The site on the phage tail assembly protein of Candidatus Hamiltonella defensa posed a mixed chemical problem. It combined a largely hydrophobic helical face with strands bearing charged side chains and exposed backbone groups, and the binder was a nanobody of 119 residues. The structures and binding effects described here, however plausible, were computed and not measured.

Target sequence: MKSIALSKPIKVHNETISVLDIQEPTFDQVEKFGIPFSYSERGDMRLDTRSALAYLPELAGIPRSSAQQLALHDVFVASMTLVGFF

Starting nanobody: QVQLVESGGGLVQPGGSLRLSCAASGSFNLVYLMGWYRQAPGEQRESVASMNILGDAKYADSVKGRFTISRDNAKNTVALQMNSLKPEDTAVYYCHADALTGVILRRYWGQGTQVTVSS

Computed backbone of the complex, before any changes:
């Protein structure tokens, strides 16, 4: 589990949260959502945003509607945190 | 592009201290990882310490307990406090920053600063 301090709070149900706790993906989640990155020919990492965004609600234990409130900066931080589990 | 400016190197006696600093500037969405590598003459460049945007630090075994990495995410700066310096710490120290531009994460390097630990 990794905790992310959000640059902008989000609403989850009737609570406002400023910290997002992201769990490690399970085997079933990896099967469902795939690997959220690839490498270029030069070896640079490329983020797969479609895959990464699919993981986030489940790994953070929040509704998709709450995840949609995330500031773009926080989305990138969360996505890179997810990559770090692999 | 991303540019890194390093400072703080120099000559110090064994047991002494130095503080290196590095600032990243340029065009990027996020600087995910910042850290320091070093290269002694005739050796390959090796990782010394790094810190991700969450504040998680990693250290080479040879520097644990003596070096402390710190980071200011708002300014995109990283610093390395080097205490209890030994002659084997003598090297060119290179700052690096792994920055996300769009969906591409790429590592950028500073020009290096010399650290010399000698009597």
């Amino acid at each position: 589990m990794k905790s992310i301090a959000l640059s902008k709070p989000i609403k989850v149900h009737n609570e406002t949260i400023s910290v997002l706790d992201i769990q490690e993906p399970t085997f079933d989640q990896v099967e469902k959502f795939g690997i959220p990155f690839s490498y270029s020919e030069r070896g640079d990492m490329r983020l797969d945003t479609r895959s990464a965004l699919a993981y986030l609600p489940e790994l953070a234990g929040i509704p998709r509607s709450s995840a949609q409130q995330l500031a773009l900066h926080d989305v990138f931080v969360a996505s890179m945190t997810l990559v770090g589990f692999f | 592009q991303v540019q890194l400016v390093e400072s703080g190197g120099g000559l110090v006696q064994p047991g002494g201290s130095l503080r290196l600093s590095c600032a990243a500037s340029g065009s990027f969405n996020l600087v995910y990882l910042m850290g320091w590598y070093r290269q002694a003459p005739g050796e390959q460049r090796e990782s010394v310490a790094s810190m991700n945007i969450l504040g998680d630090a990693k250290y080479a075994d040879s520097v644990k307990g003596r070096f402390t990495i710190s980071r200011d995410n708002a300014k995109n700066t990283v610093a390395l406090q080097m205490n209890s310096l030994k002659p084997e710490d003598t090297a060119v120290y290179y700052c690096h920053a792994d920055a996300l531009t769009g969906v591409i994460l790429r590592r950028y390097w500073g020009q290096g600063t010399q650290v010399t630990v000698s009597s």

Numbering is sequential along each chain and follows no antibody scheme. In the starting model, binder N29, L30 and Y32 (CDR1), I53 (CDR2) and L100 (CDR3) lay against the target helix carrying F76, V77 and M80. Binder residues 103 to 106 (CDR3) ran beside the target strand from D44 to L47, and binder D56 (CDR2) formed a salt bridge with target K2. Each trial mutated the best design so far, called the incumbent, and was compared with it.

## Trial 1: L30V+Y32L+G102V

For the L30V+Y32L+G102V variant, predicted binding deteriorated sharply. Binder L30 had touched target F76 and V77, Y32 had covered target M80, and G102 in CDR3 had only grazed F76. The variant could not be placed reliably. Smaller CDR1 side chains or a stiffer CDR3 might explain this, but their effects were not separable.

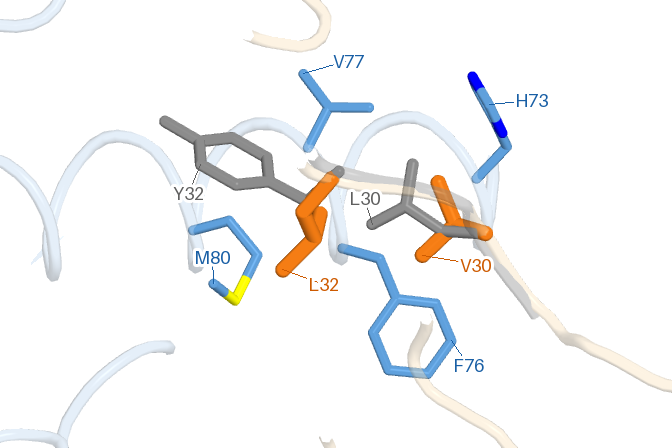
L30V and Y32L overlaid on the earlier pose, with old side chains gray, new ones orange and target H73, F76, V77 and M80 blue. Each close-up shows one of several predicted models, with close polar atoms joined by dashes; some don't hold up in repeat predictions, and the text doesn't count them.

## Trial 2: I53V

Once I53V was made, the modelled interaction was strengthened. Valine, one carbon smaller, retained the isoleucine's hydrophobic contact with target V77, so the contacts did not explain the gain. The variant became the incumbent.

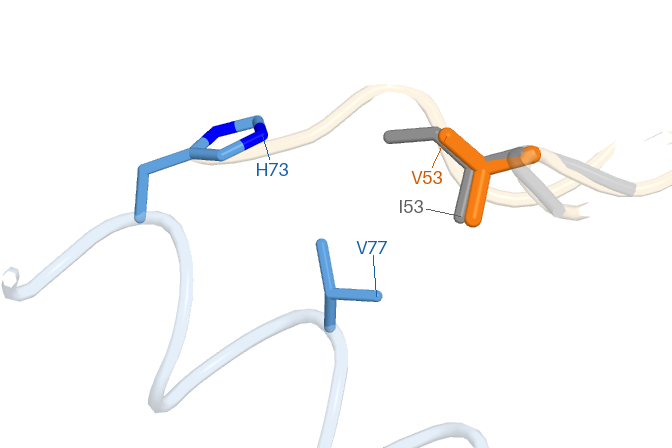
I53V beside target H73 and V77.

## Trial 3: N29R+L30M+D56L

N29R+L30M+D56L was predicted to be strongly affinity-reducing, and no dependable binding geometry emerged. It changed both CDR1 residues touching target F76 and removed the carboxylate paired with target K2. Leucine cannot form that salt bridge, a plausible cause, although the CDR1 mutations may have contributed.

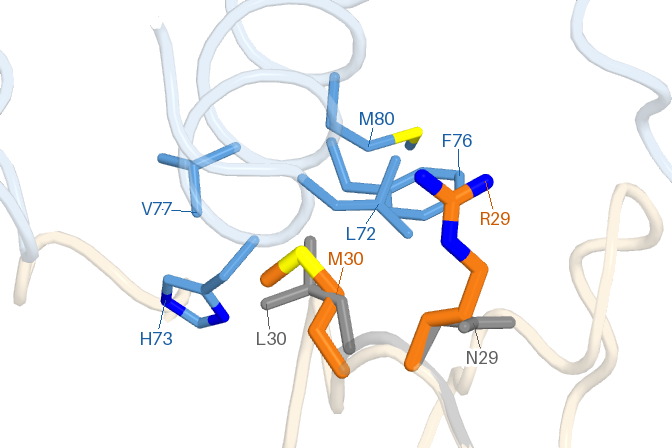
L30M and N29R on the earlier pose, with target L72, H73, F76, V77 and M80.

## Trial 4: N52D+V53I+T101Q

With N52D+V53I+T101Q, the computed association seemed to hold, and the incumbent was retained. Binder positions 52 (CDR2) and 101 (CDR3) made no persistent target contact before or after, and the restored I53 still met target V77. Valine's earlier advantage may have depended on context or been offset by the other mutations.

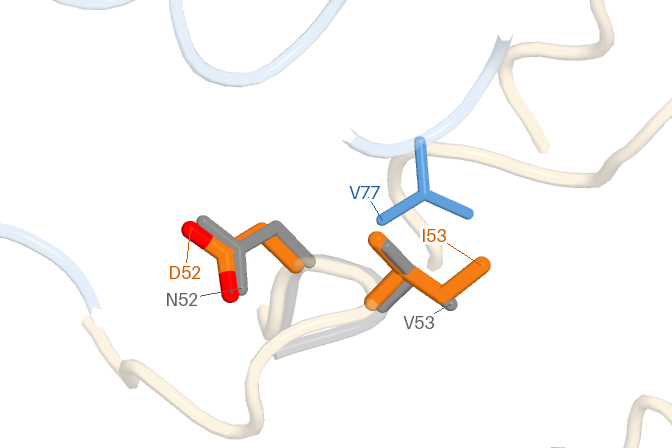
V53I and N52D near target V77.

## Trial 5: L100F

The L100F variant was predicted to bind less tightly than the incumbent. Phenylalanine kept the leucine's contacts with target F76 and M80 and reached target M45, while binder L54 gained contacts with target I4 and V77. The added contacts thus brought no benefit, perhaps because a rigid ring fitted between helix and strand less well than leucine.

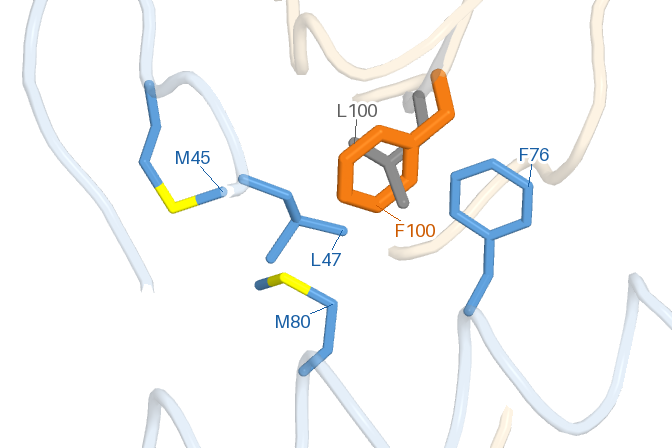
L100F among target M45, L47, F76 and M80.

## Trial 6: N29D+G102D+V103G

Following N29D+G102D+V103G, the binder was expected to bind far less tightly, and its position became uncertain. Carboxylates were introduced at two positions near the nonpolar target F76. Binder V103 had contacted target R46 and L47 and hydrogen-bonded to the L47 backbone. Glycine could in principle keep that bond, but lacks valine's side chain and strand preference. No single cause was isolated.

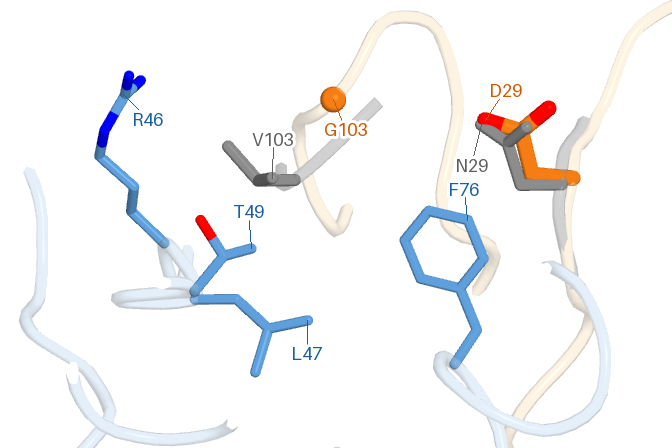
V103G and N29D on the earlier pose, with target R46, L47, T49 and F76.

## Trial 7: L30F+L54E+G102D

For L30F+L54E+G102D, modelled binding fell steeply, with no credible arrangement of the complex. Binder L54 in CDR2 had rested against target K2, so glutamate might have paired with that lysine, but any benefit was hidden. Crowding of target F76 and V77 by F30, or the aspartate replacing G102, could also have been responsible.

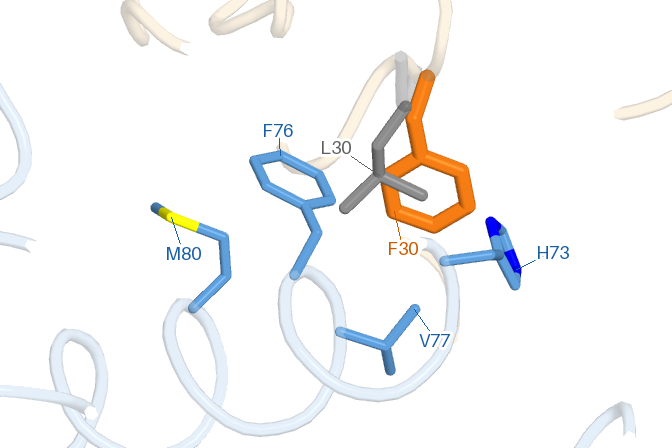
L30F with target H73, F76, V77 and M80.

## Trial 8: D56G

Once D56G was made, the predicted interaction was severely undermined. Removing the side chain that paired with target K2 was enough to leave the complex poorly defined. This suggested an anchoring salt bridge, although glycine could also have loosened CDR2.

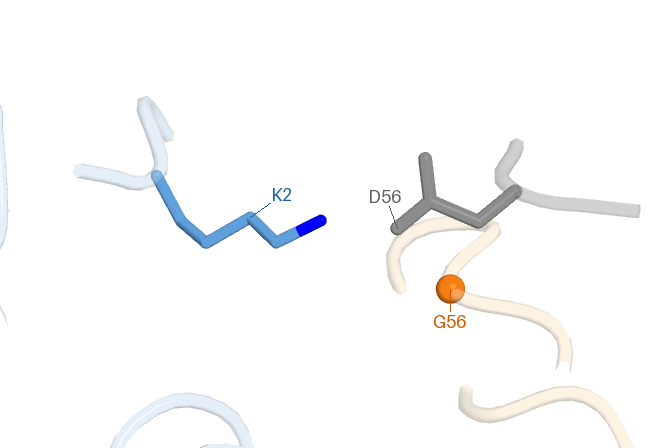
D56G opposite target K2.

## Trial 9: D56N

D56N was computed to be strongly affinity-reducing, again without a trustworthy placement. Asparagine approximates aspartate in size and can hydrogen-bond, but is neutral. Together with the glycine result, this implicated the negative charge facing target K2 as the important property.

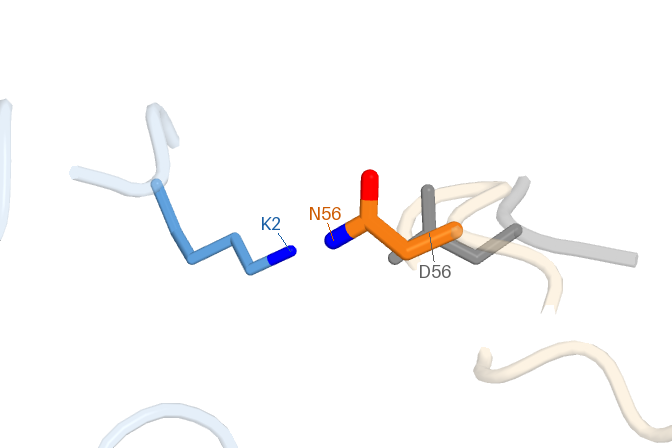
D56N opposite target K2.

## Trial 10: L100T+V103W+L105G

With L100T+V103W+L105G, the modelled association seemed to deteriorate greatly, and no reliable complex remained. Binder L100 had covered target F76 and M80, while L105 had touched target M45 and M80 and hydrogen-bonded to the M45 backbone. Losing both leucines probably stripped hydrophobic cover from M80, though tryptophan may also have been too bulky beside target L47.

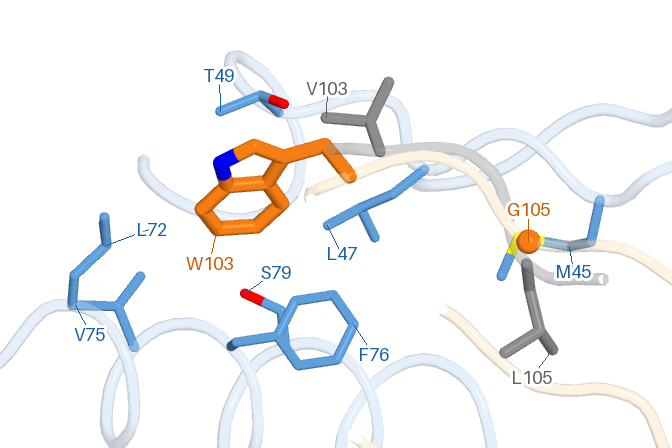
V103W and L105G with target M45, L47, T49, L72, V75, F76 and S79.

## Trial 11: L54Q+I104P+L105E

The L54Q+I104P+L105E variant was predicted to bind far less tightly than the incumbent, and could not be positioned with confidence. Proline replaced binder I104, which had contacted target D44 and R46, and may have distorted the paired strand. Glutamate introduced charge where L105 had met the target methionines, and glutamine replaced the leucine beside target K2. Any of these could have contributed.

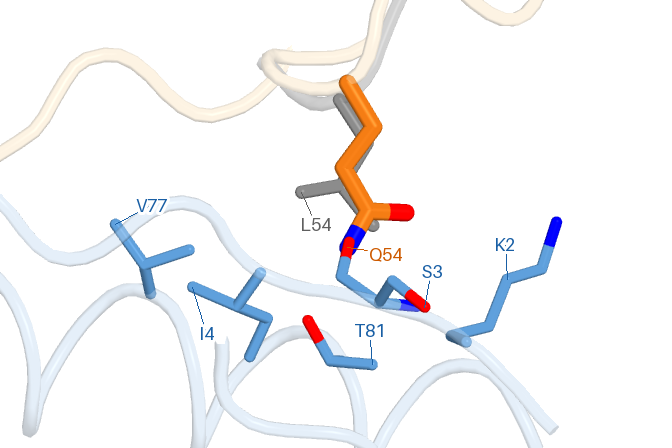
L54Q on the earlier pose, with target K2, S3, I4, V77 and T81.

## Trial 12: I104W

Following I104W, the binder was expected to bind more tightly, and this variant became the incumbent. Tryptophan kept the contacts with target D44 and R46 and extended to S40 and M45. Its broad ring probably covered the strand better, and indoles generally interact well with arginine. An unfavorable approach between binder R106 and target R42, both positive, also disappeared.

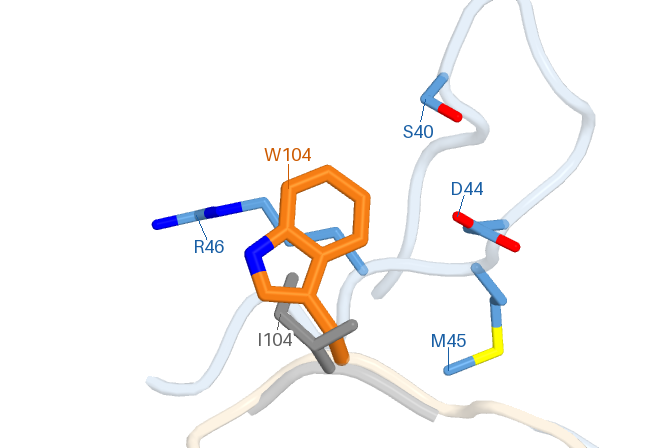
I104W against target S40, D44, M45 and R46.

## Trial 13: R106Y

For the R106Y variant, predicted binding deteriorated markedly. Tyrosine still touched target D44 but could not reproduce the arginine's salt bridge, and binder V53 lost contact with target V77. In this background, losing the charge pair may have shifted the wider interface.

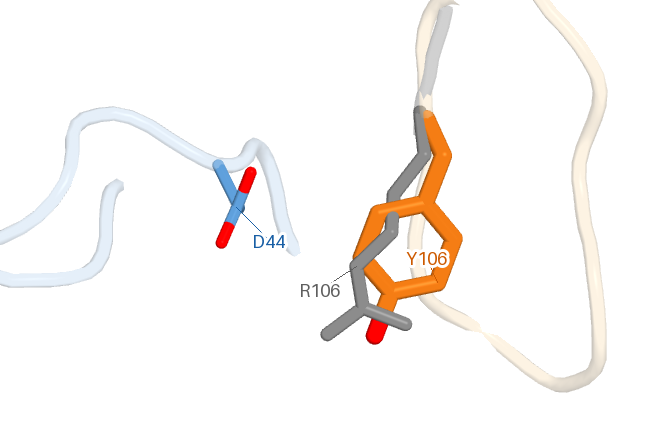
R106Y beside target D44.

## Trial 14: Y32P

Once Y32P was made, the computed interaction was heavily undermined, leaving no well-defined binding mode. Proline removed the aromatic ring lying against target M80 and constrained the CDR1 backbone. Either effect could explain the loss.

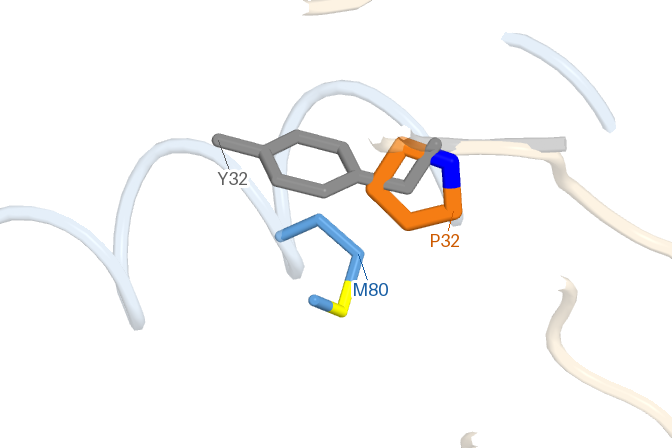
Y32P on the earlier pose, with target M80.

## Trial 15: N29A+Y32W+R106Y

N29A+Y32W+R106Y was predicted to be affinity-enhancing and became the incumbent. Binder A29 kept the contact with target F76, W32 that with M80, and Y106 touched D44 without a salt bridge. Binder L54 gained target I4, while L30 lost a contact it had acquired with M80.

R106Y alone had been strongly unfavorable, so the CDR1 mutations apparently compensated for it or changed its effect. A larger ring on M80 and a nonpolar residue at F76 were both plausible contributors, but neither was tested alone.

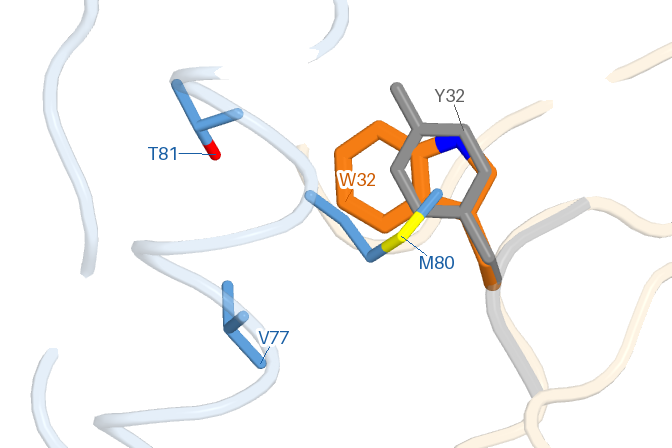
Y32W with target V77, M80 and T81.

## Trial 16: A29L

With A29L, the modelled association seemed to hold, and alanine was retained. Leucine touched target F76 as alanine had, suggesting that this position had room for a larger side chain but gained nothing from it.

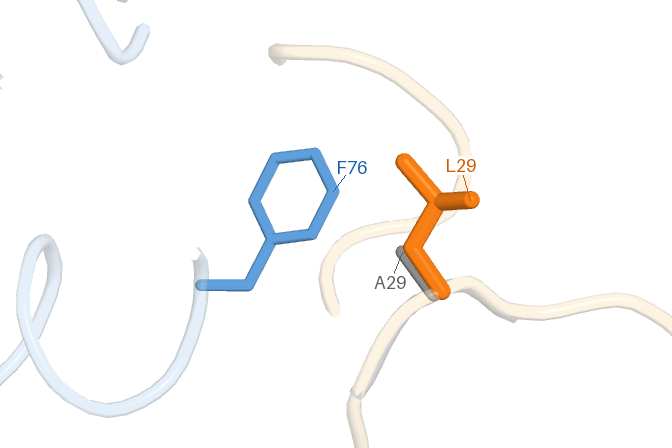
A29L beside target F76.

## The resulting design

The best design came from trial 15 and carried N29A+Y32W+I53V+I104W+R106Y. It was predicted to bind far better than the starting nanobody, with a confidently modelled interface.

Final sequence: QVQLVESGGGLVQPGGSLRLSCAASGSFALVWLMGWYRQAPGEQRESVASMNVLGDAKYADSVKGRFTISRDNAKNTVALQMNSLKPEDTAVYYCHADALTGVWLYRYWGQGTQVTVSS

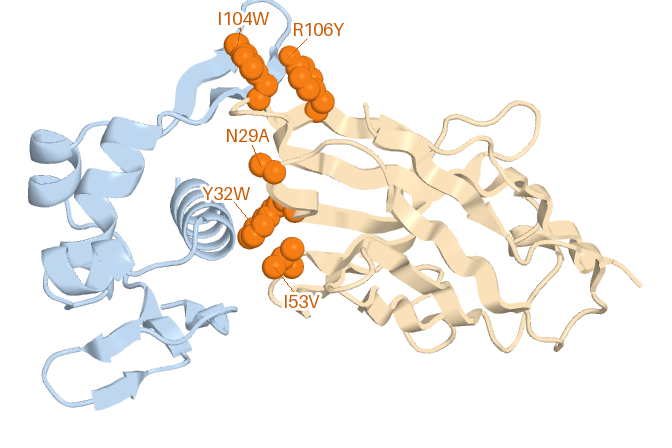
The final complex, with the target pale blue, the binder pale orange and side chains differing from the start as orange spheres.

## What the predictions favored

On the target helix, the predictions favored hydrophobic cover of F76, V77 and M80: leucines at binder positions 30 and 100, an aromatic ring at 32, and a small branched residue at 53. Alanine and leucine served equally at 29. Binder L54 extended this cover to target K2, I4 and T81, and the clearest polar requirement was a negative charge at 56, facing target K2.

Along the target strand, the favored CDR3 kept backbone hydrogen bonds from V103 to target L47 and from L105 to target M45, with the L105 side chain against M45 and M80. Tryptophan was preferred at 104, across target S40, D44, M45 and R46. Tyrosine at 106, beside target D44, was supported only together with A29 and W32.

The predictions argued against neutralizing D56, proline at 32, phenylalanine at 100 and R106Y alone. Replacements of L30, L54, G102, V103 and L105 occurred only in unfavorable combinations, so retaining these residues was the cautious choice, although their individual importance remained unresolved.